# Nanobody substitutions against Mu-like prophage protein gp37

The target is Mu-like prophage protein gp37 from Enterobacterales.

Target sequence: MITTIEDALCLRLHEGLGLMVSDVVSWDVMTDDLAVILGRLPGAFVTFTGITSSVAHDTRRTRYKVSGRFGVYVADYNLRENEAIRHGGVRLDEPGCYRMVRAVRRLLSGQDLGLNIGCLQPATVRPVTNRVFSEQAVAMYECLFDTTWYEDTLPNRSWPVPPDSDDLPDMDFVRWQGRMDAPVPPHHSTHGAFSIDGEVVAQDIVNHQKTTETSDD

Starting nanobody, numbered sequentially along the chain: QVQLVESGGGMVQPGGSLRLSCAASGFTFSSYWMSWVRRAPGKGPEWVSTIGRNGQATSYADSVKGRFTISRDNAKNTLYLQMNSLKPEDTALYYCTAAGILYNRGIGPGYDYWGQGTQVTVSS

Here is the predicted structure of the unmutated complex.
Amino acid sequence: MITTIEDALCLRLHEGLGLMVSDVVSWDVMTDDLAVILGRLPGAFVTFTGITSSVAHDTRRTRYKVSGRFGVYVADYNLRENEAIRHGGVRLDEPGCYRMVRAVRRLLSGQDLGLNIGCLQPATVRPVTNRVFSEQAVAMYECLFDTTWYEDTLPNRSWPVPPDSDDLPDMDFVRWQGRMDAPVPPHHSTHGAFSIDGEVVAQDIVNHQKTTETSDD
Amino acid sequence: QVQLVESGGGMVQPGGSLRLSCAASGFTFSSYWMSWVRRAPGKGPEWVSTIGRNGQATSYADSVKGRFTISRDNAKNTLYLQMNSLKPEDTALYYCTAAGILYNRGIGPGYDYWGQGTQVTVSS
């Protein structure tokens, strides 16, 4: 789900911001490698910032409602006049961070991005400071957004079973040689214990509606 | 060396269907955004569709929404474009593209790669 939401955020912003930005990149702006950021100004950078809560969806404890937070970082050059950068220059390719902040929040607030998630809720906006950004005359703002999705649990004291398809997220346990339980014979069912990613969460929601409670309950 | 090789183009009647493929090599396919871009005769490049890294997030130009479907198979390093209800205005050279690494903490930037294109012609 995290990667799916990041990619969908990037696609929405890429279409909606148009020429306001050079590109939209899924990137952690707090890394040491600033070449990515400096090569793409004015720019928007999308990252997952964390899960803020996970609460049981029901008393059966077969799934959790996850609250996740995503950051959209907008950046442009500080061309010796911070007001011009913040409010936009006279040129189309110099929008200023405040214009970008407004556009990002307009495009994302209330959107589900065509995914099985809660609609994006706008949260805080803050300036981002960094010694390298100051030295390179870059202004940046963090725009936070919150959403929700569901994650299913494994039965208590069980291990993942090998999935039926290579595109299912639990295939990672096979690829990385994790401990697994034997497949359930015959193997036509996928239990809610396989939910790790958002696309699998959508499948697990359908399966959960048909699946009996886990044996650990 | 990065390579993107398109196939599946050809001539088709209006209302027909084609499926384009793009075989990718020389990079970590699942870490890249994949897109289709087309160039009609006498025109500049026109963006058609983009798909996210795991194939779940998709976006389409208004001119192709509801008719075209982008997909990818990360196990086969292959990008697809299913084109239905084709129109004469869909006639173009179709390129497979890869956009840079969108996030991978501590790893350097990506950049766009382009294939050589496959011709799609919608006419009698």
């Amino acid at each position: 789900m995290i990667t799916t939401i990041e990619d969908a955020l990037c696609l929405r912003l890429h279409e909606g911001l148009g020429l306001m930005v050079s590109d939209v990149v899924s990137w952690d702006v707090m890394t040491d490698d600033l070449a990515v950021i400096l090569g793409r100004l004015p720019g928007a950078f999308v990252t997952f910032t964390g899960i803020t809560s996970s609460v049981a969806h029901d008393t059966r404890r077969t799934r959790y409602k996850v609250s996740g937070r995503f950051g959209v970082y907008v950046a442009d050059y500080n061309l010796r006049e911070n007001e011009a950068i913040r409010h936009g220059g006279v040129r189309l390719d110099e929008p200023g961070c405040y214009r970008m902040v407004r556009a990002v929040r307009r495009l994302l607030s209330g959107q589900d991005l065509g995914l099985n998630i809660g609609c994006l809720q706008p949260a805080t906006v803050r300036p981002v400071t960094n010694r390298v950004f100051s030295e390179q005359a870059v202004a940046m703002y963090e725009c936070l957004f919150d959403t929700t999705w569901y994650e299913d649990t494994l039965p208590n004291r069980s291990w993942p079973v090998p999935p039926d398809s290579d595109d299912l997220p639990d295939m990672d346990f096979v690829r990385w040689q994790g401990r697994m339980d034997a497949p359930v014979p015959p193997h036509h069912s996928t239990h809610g214990a396989f939910s790790i990613d958002g696309e699998v969460v959508a499948q697990d929601i359908v399966n959960h509606q048909k699946t009996t409670e886990t044996s650990d309950d | 060396q990065v390579q993107l090789v398109e196939s599946g183009g050809g001539m088709v009647q209006p209302g027909g269907s084609l499926r384009l493929s793009c075989a990718a090599s020389g990079f970590t396919f699942s870490s890249y955004w994949m897109s289709w871009v087309r160039r009609a005769p006498g025109k500049g490049p026109e963006w058609v569709s983009t798909i996210g890294r795991n194939g779940q997030a998709t976006s389409y130009a208004d001119s192709v929404k509801g008719r075209f479907t982008i997909s990818r198979d990360n196990a086969k390093n292959t990008l697809y474009l299913q084109m239905n209800s084709l129109k004469p205005e869909d006639t173009a050279l179709y390129y497979c593209t890869a956009a840079g690494i969108l996030y991978n903490r501590g790893i350097g930037p990506g950049y766009d790669y382009w294939g050589q294109g496959t011709q799609v012609t919608v006419s009698s």

All structures and binding effects described here are predicted by computation, and none is measured.

## CDR3 and CDR2 against the target's strand and helix

What does histidine in place of Ile101 do in the nanobody's CDR3?

Prediction: Predicted affinity rises sharply. Ile101 only grazes target Val25 and Ser26, whereas His101 rests against target Asp23, Val25 and Arg40 and hydrogen-bonds to both charged residues. A polar ring probably suits these neighbours better. The pose also shifts: binder Leu102 gains packing on target Leu11 and His14 and a backbone hydrogen bond with Val24, while binder Arg53 leaves target Thr3. This mutant becomes the baseline.

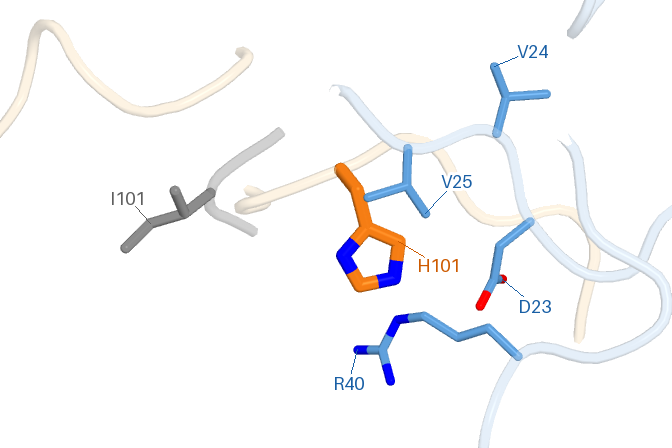
Histidine (orange) in place of Ile101 (gray), with target Asp23, Val24, Val25 and Arg40 (blue) and the old binder overlaid on the new pose. Throughout, dashed lines are the polar contacts of just the one model drawn; the description keeps to bonds found in a majority of the models.

What follows from glycine in place of Ala57 in CDR2?

Prediction: Predicted affinity falls steeply, and the baseline stays. Ala57 sits against the target's helical Asp7 and Ala8, but the mutant has no reliable pose. Losing the methyl group may remove packing or loosen the loop.

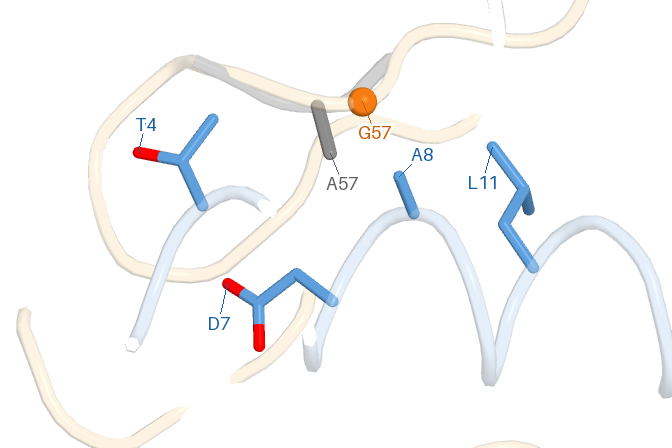
Glycine in place of Ala57, with target Thr4, Asp7, Ala8 and Leu11.

How does tyrosine in place of Arg53 fare in CDR2?

Prediction: There is a large fall in predicted affinity, so arginine stays. Arg53 forms salt bridges with target Glu6 and Asp7 and a hydrogen bond to Ser26. The mutant cannot be placed with confidence, plausibly because neutral tyrosine cannot complement that acidic pair.

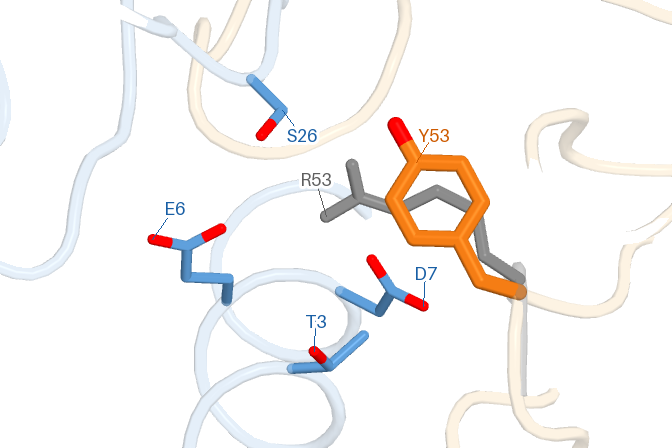
Tyrosine in place of Arg53, overlaid on the earlier pose, with target Thr3, Glu6, Asp7 and Ser26.

## Along the CDR3 loop

What happens with serine in place of Asn104?

Prediction: Predicted affinity falls, and asparagine is kept. Asn104 hydrogen-bonds to target His14 and the Gly18 backbone. In a shifted pose, serine keeps the main-chain bond with target Ser22 but trades the other two for bonds to the Val21 and Ser22 backbone. It may be too short to bridge the target's helix and loop.

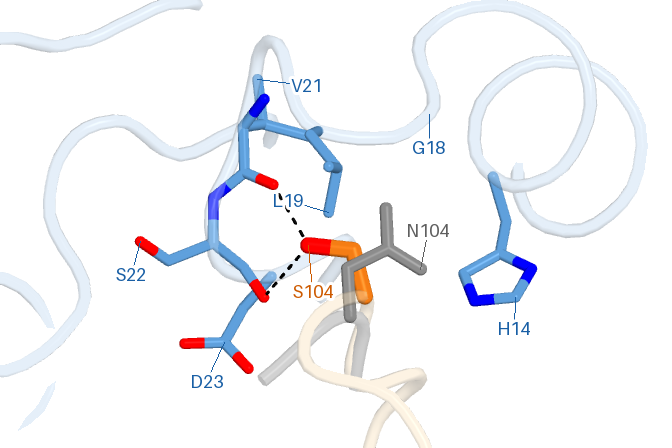
Serine in place of Asn104, with target His14, Gly18, Val21 and Ser22.

What is the effect of aspartate in place of Pro109?

Prediction: Predicted affinity rises greatly, and Asp109 joins the baseline. Neither residue holds a lasting contact with the target. The pose shifts and binder Tyr103 meets target Ser22, but the contacts do not explain so large a gain. A change in loop shape is one possibility.

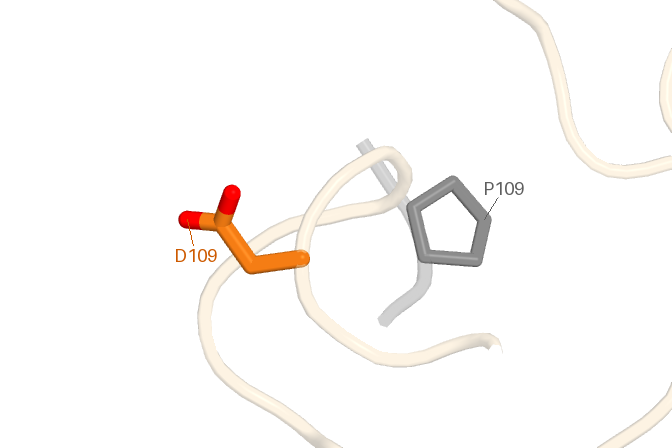
Aspartate in place of Pro109, with the old binder overlaid on the new pose and no target residue near enough to draw.

## CDR2 along the target helix

How does the design respond to tyrosine in place of Ala57?

Prediction: Its predicted affinity falls, leaving the baseline unchanged. Tyrosine keeps alanine's contacts with target Asp7 and Ala8 and adds Leu11 and Leu115, but binder Ser59 loses its packing on Leu11. The ring may crowd this site despite touching more of it.

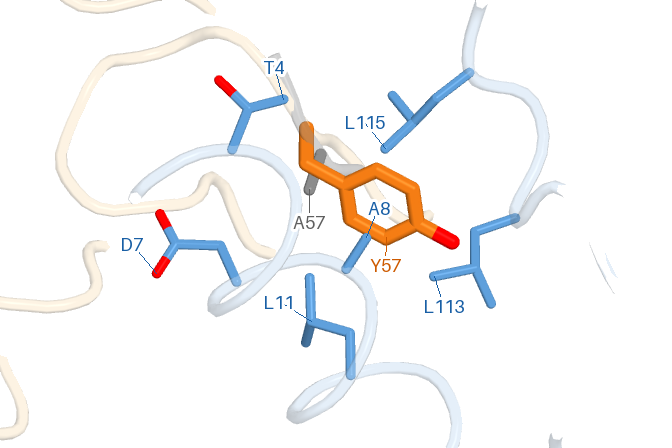
Tyrosine in place of Ala57, with target Asp7, Ala8, Leu11 and Leu115.

What about threonine in place of Asn54 together with valine in place of Ala57?

Prediction: Predicted affinity rises, and both substitutions are carried forward. Thr54 retains the hydrogen bond to target Thr4, adding packing on Thr3 and a backbone hydrogen bond to Asp7. Val57 extends alanine's contacts to target Leu11. Binder Thr50 loses Leu11, while framework Ala75 meets target Asp166. Compact branched side chains may fit the helix well, though neither substitution can be credited alone.

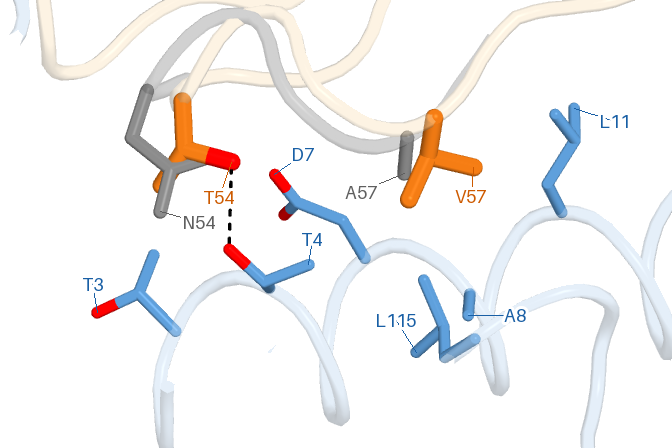
Threonine in place of Asn54 and valine in place of Ala57, with target Thr3, Thr4, Asp7, Ala8 and Leu11.

## Around the target's loop and strand

What comes of alanine in place of Val57 with arginine in place of Asn104?

Prediction: Predicted affinity falls sharply, and neither is kept. Ala57 gives up target Leu11. Arg104 lies against target Gly18 and Leu19 without asparagine's hydrogen bonds to His14, Gly18 and Ser22. Binder His101 also loses target Arg40, and binder Arg105 its bond to Leu19. The missing hydrogen bonds are a plausible cause, but the two substitutions are not separated.

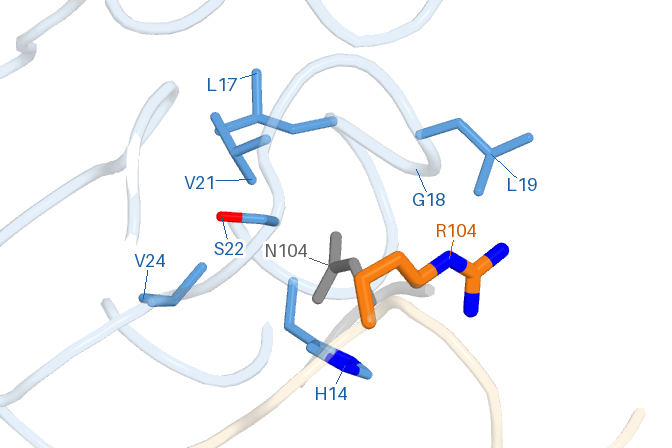
Arginine in place of Asn104, with target His14, Gly18, Leu19 and Ser22.

What does lysine in place of Arg105 do in CDR3?

Prediction: Predicted affinity holds about level, and the baseline keeps arginine. Lysine preserves the hydrogen bond to the target's Leu19 backbone and the packing on Ser22. It loses target Pro42, which suggests that this contact matters little.

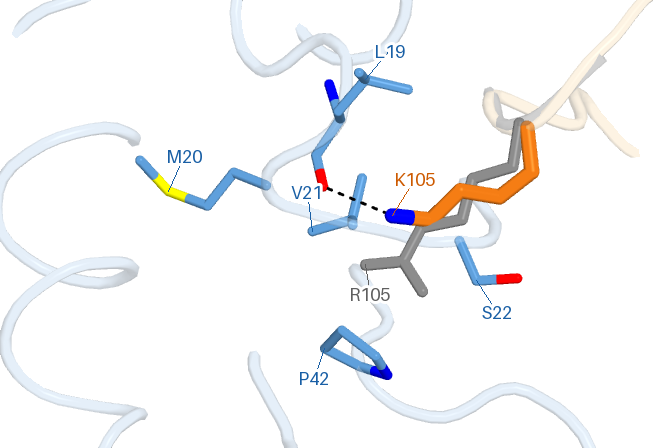
Lysine in place of Arg105, with target Leu19, Ser22 and Pro42.

How does asparagine in place of Leu102 fare in CDR3?

Prediction: Predicted affinity falls, so leucine remains. Leu102 nestles against target Cys10, Leu11 and His14 and pairs backbones with Val24. In a shifted pose, asparagine bonds to the Val24 backbone but packs only against Cys10. Binder Trp33 loses target Leu11, and binder Asp73 approaches the like-charged target Asp166. A polar amide seems poorly suited to this largely nonpolar patch.

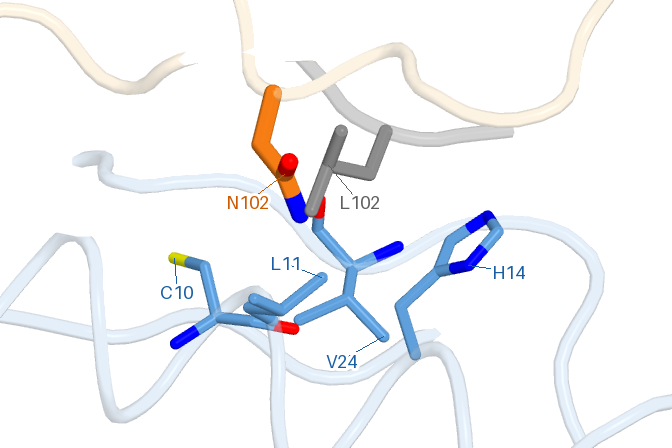
Asparagine in place of Leu102, with target Cys10, Leu11, His14 and Val24.

## The helix face around target Asp7 and Leu11

What happens with histidine in place of both Trp33 in CDR1 and Gly52 in CDR2?

Prediction: Predicted affinity falls far below the baseline, which stands. Trp33 covers target Asp7, Cys10 and Leu11, while Gly52 just brushes Asp7. The mutant has no dependable pose. Reduced nonpolar surface at 33, added bulk at 52, or both could be responsible.

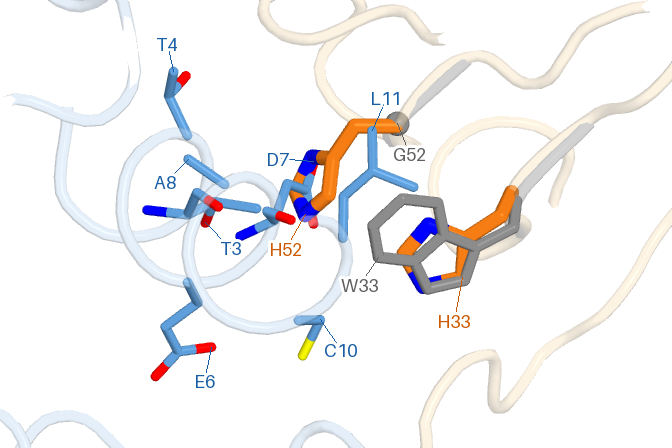
Histidine in place of Trp33 and Gly52, overlaid on the earlier pose, with target Asp7, Cys10 and Leu11.

What follows from asparagine in place of Arg53 with isoleucine in place of Leu102?

Prediction: A large fall in predicted affinity leaves the baseline as it is. No trustworthy pose emerges. Asparagine cannot form arginine's salt bridges to target Glu6 and Asp7, which fits the result with tyrosine at 53. Isoleucine's different branching may also disturb packing on target Cys10, Leu11 and His14.

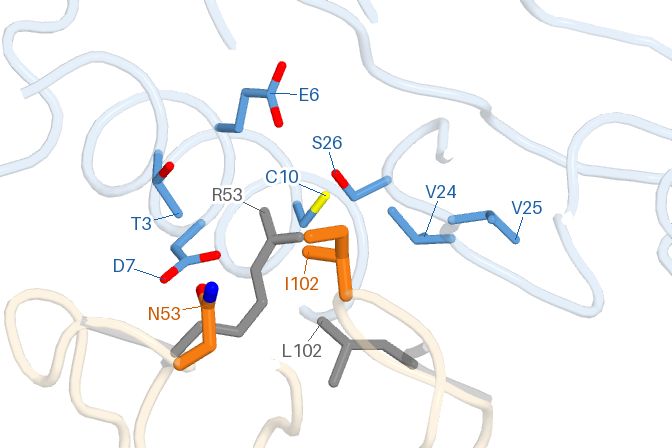
Asparagine in place of Arg53 and isoleucine in place of Leu102, overlaid on the earlier pose, with target Glu6, Asp7, Cys10 and Val24.

What is the effect of tyrosine in place of Gly52?

Prediction: Predicted affinity falls steeply, and glycine stays. Where glycine only skims target Asp7, tyrosine presses against Asp7, Cys10 and Leu11. Binder Trp33 loses Asp7 and Leu11, and binder Ser59 loses its hydrogen bond to target Glu15. The new ring appears to compete with Trp33 for space.

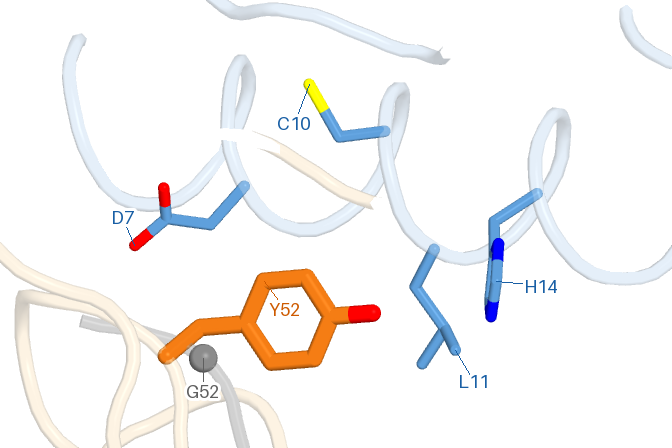
Tyrosine in place of Gly52, with target Asp7, Cys10, Leu11 and His14.

What about histidine in place of Trp33 with asparagine in place of Gly52?

Prediction: This mutant's predicted affinity falls sharply, and it is set aside. Without a reliable pose, the fate of the contacts with target Asp7, Cys10 and Leu11 is unknown. Every mutant with a side chain at 52 fares badly, consistent with crowding, although His33 may contribute.

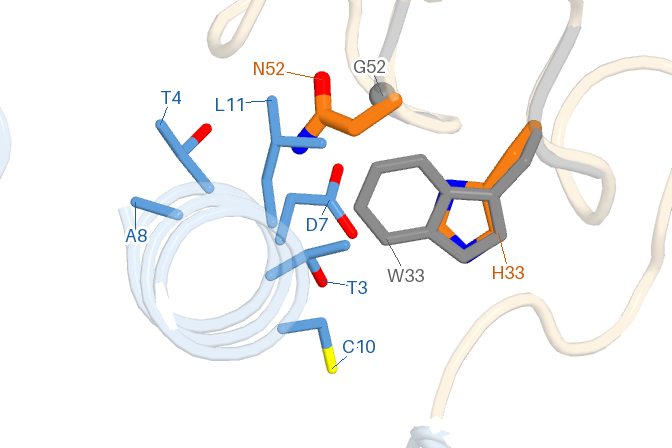
Histidine in place of Trp33 and asparagine in place of Gly52, overlaid on the earlier pose, with target Asp7, Cys10 and Leu11.

How does the design respond to phenylalanine in place of Trp33?

Prediction: Predicted affinity is essentially unchanged, and tryptophan is retained. Phenylalanine covers the same target Asp7, Cys10 and Leu11, while binder Thr50 gains packing on Leu11 and binder Ser59 loses it. A smaller nonpolar aromatic ring seems sufficient.

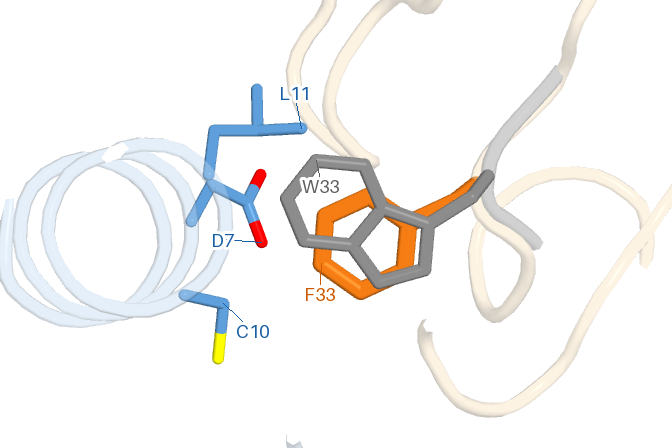
Phenylalanine in place of Trp33, with target Asp7, Cys10 and Leu11.

## CDR3 beside target Leu19

What does tyrosine in place of Arg105 do?

Prediction: Predicted affinity stays about the same, so arginine remains. Tyrosine keeps the bond to the target's Leu19 backbone and the contact with Ser22, exchanging Pro42 for packing on Leu19 and Val21. Positive charge appears unnecessary here.

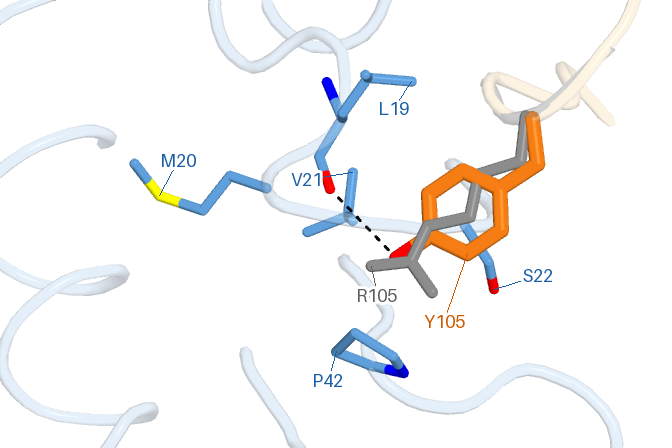
Tyrosine in place of Arg105, with target Leu19, Val21, Ser22 and Pro42.

## The whole interface

The best design in the series carries Thr54, Val57, His101 and Asp109. Its interface is confidently modelled, and its predicted affinity is far above that of the starting nanobody.

Final sequence: QVQLVESGGGMVQPGGSLRLSCAASGFTFSSYWMSWVRRAPGKGPEWVSTIGRTGQVTSYADSVKGRFTISRDNAKNTLYLQMNSLKPEDTALYYCTAAGHLYNRGIGDGYDYWGQGTQVTVSS

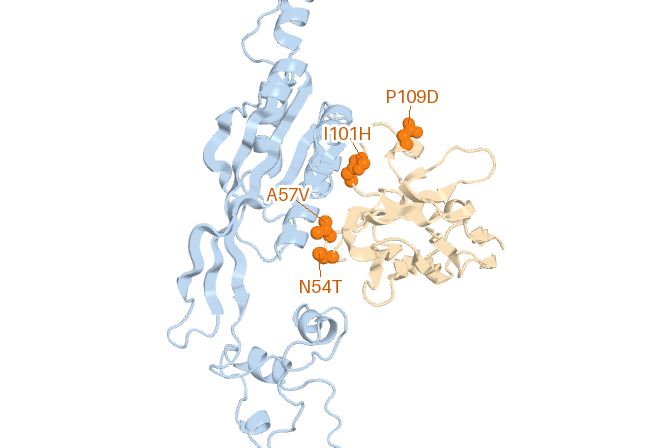
The final complex, with the target pale blue, the binder pale orange and the side chains that differ from the start as orange spheres.

Along the target helix, the predictions favor arginine at binder position 53 facing acidic Glu6 and Asp7, with tryptophan or phenylalanine at 33 and leucine at 102 covering Cys10 and Leu11. They also favor glycine at 52 and the compact pair Thr54 and Val57.

Toward the target's strand and loops, they favor hydrogen-bonding side chains: histidine at 101 for target Asp23 and Arg40, and asparagine at 104 for target His14 and the nearby backbone. Aspartate is preferred to proline at 109 despite having no steady contact, and position 105 accepts arginine, lysine or tyrosine.

The predictions argue against adding bulk at 52, removing the charge at 53, placing glycine or tyrosine at 57, putting a polar amide at 102, or exchanging Asn104 for a residue that cannot keep its hydrogen bonds.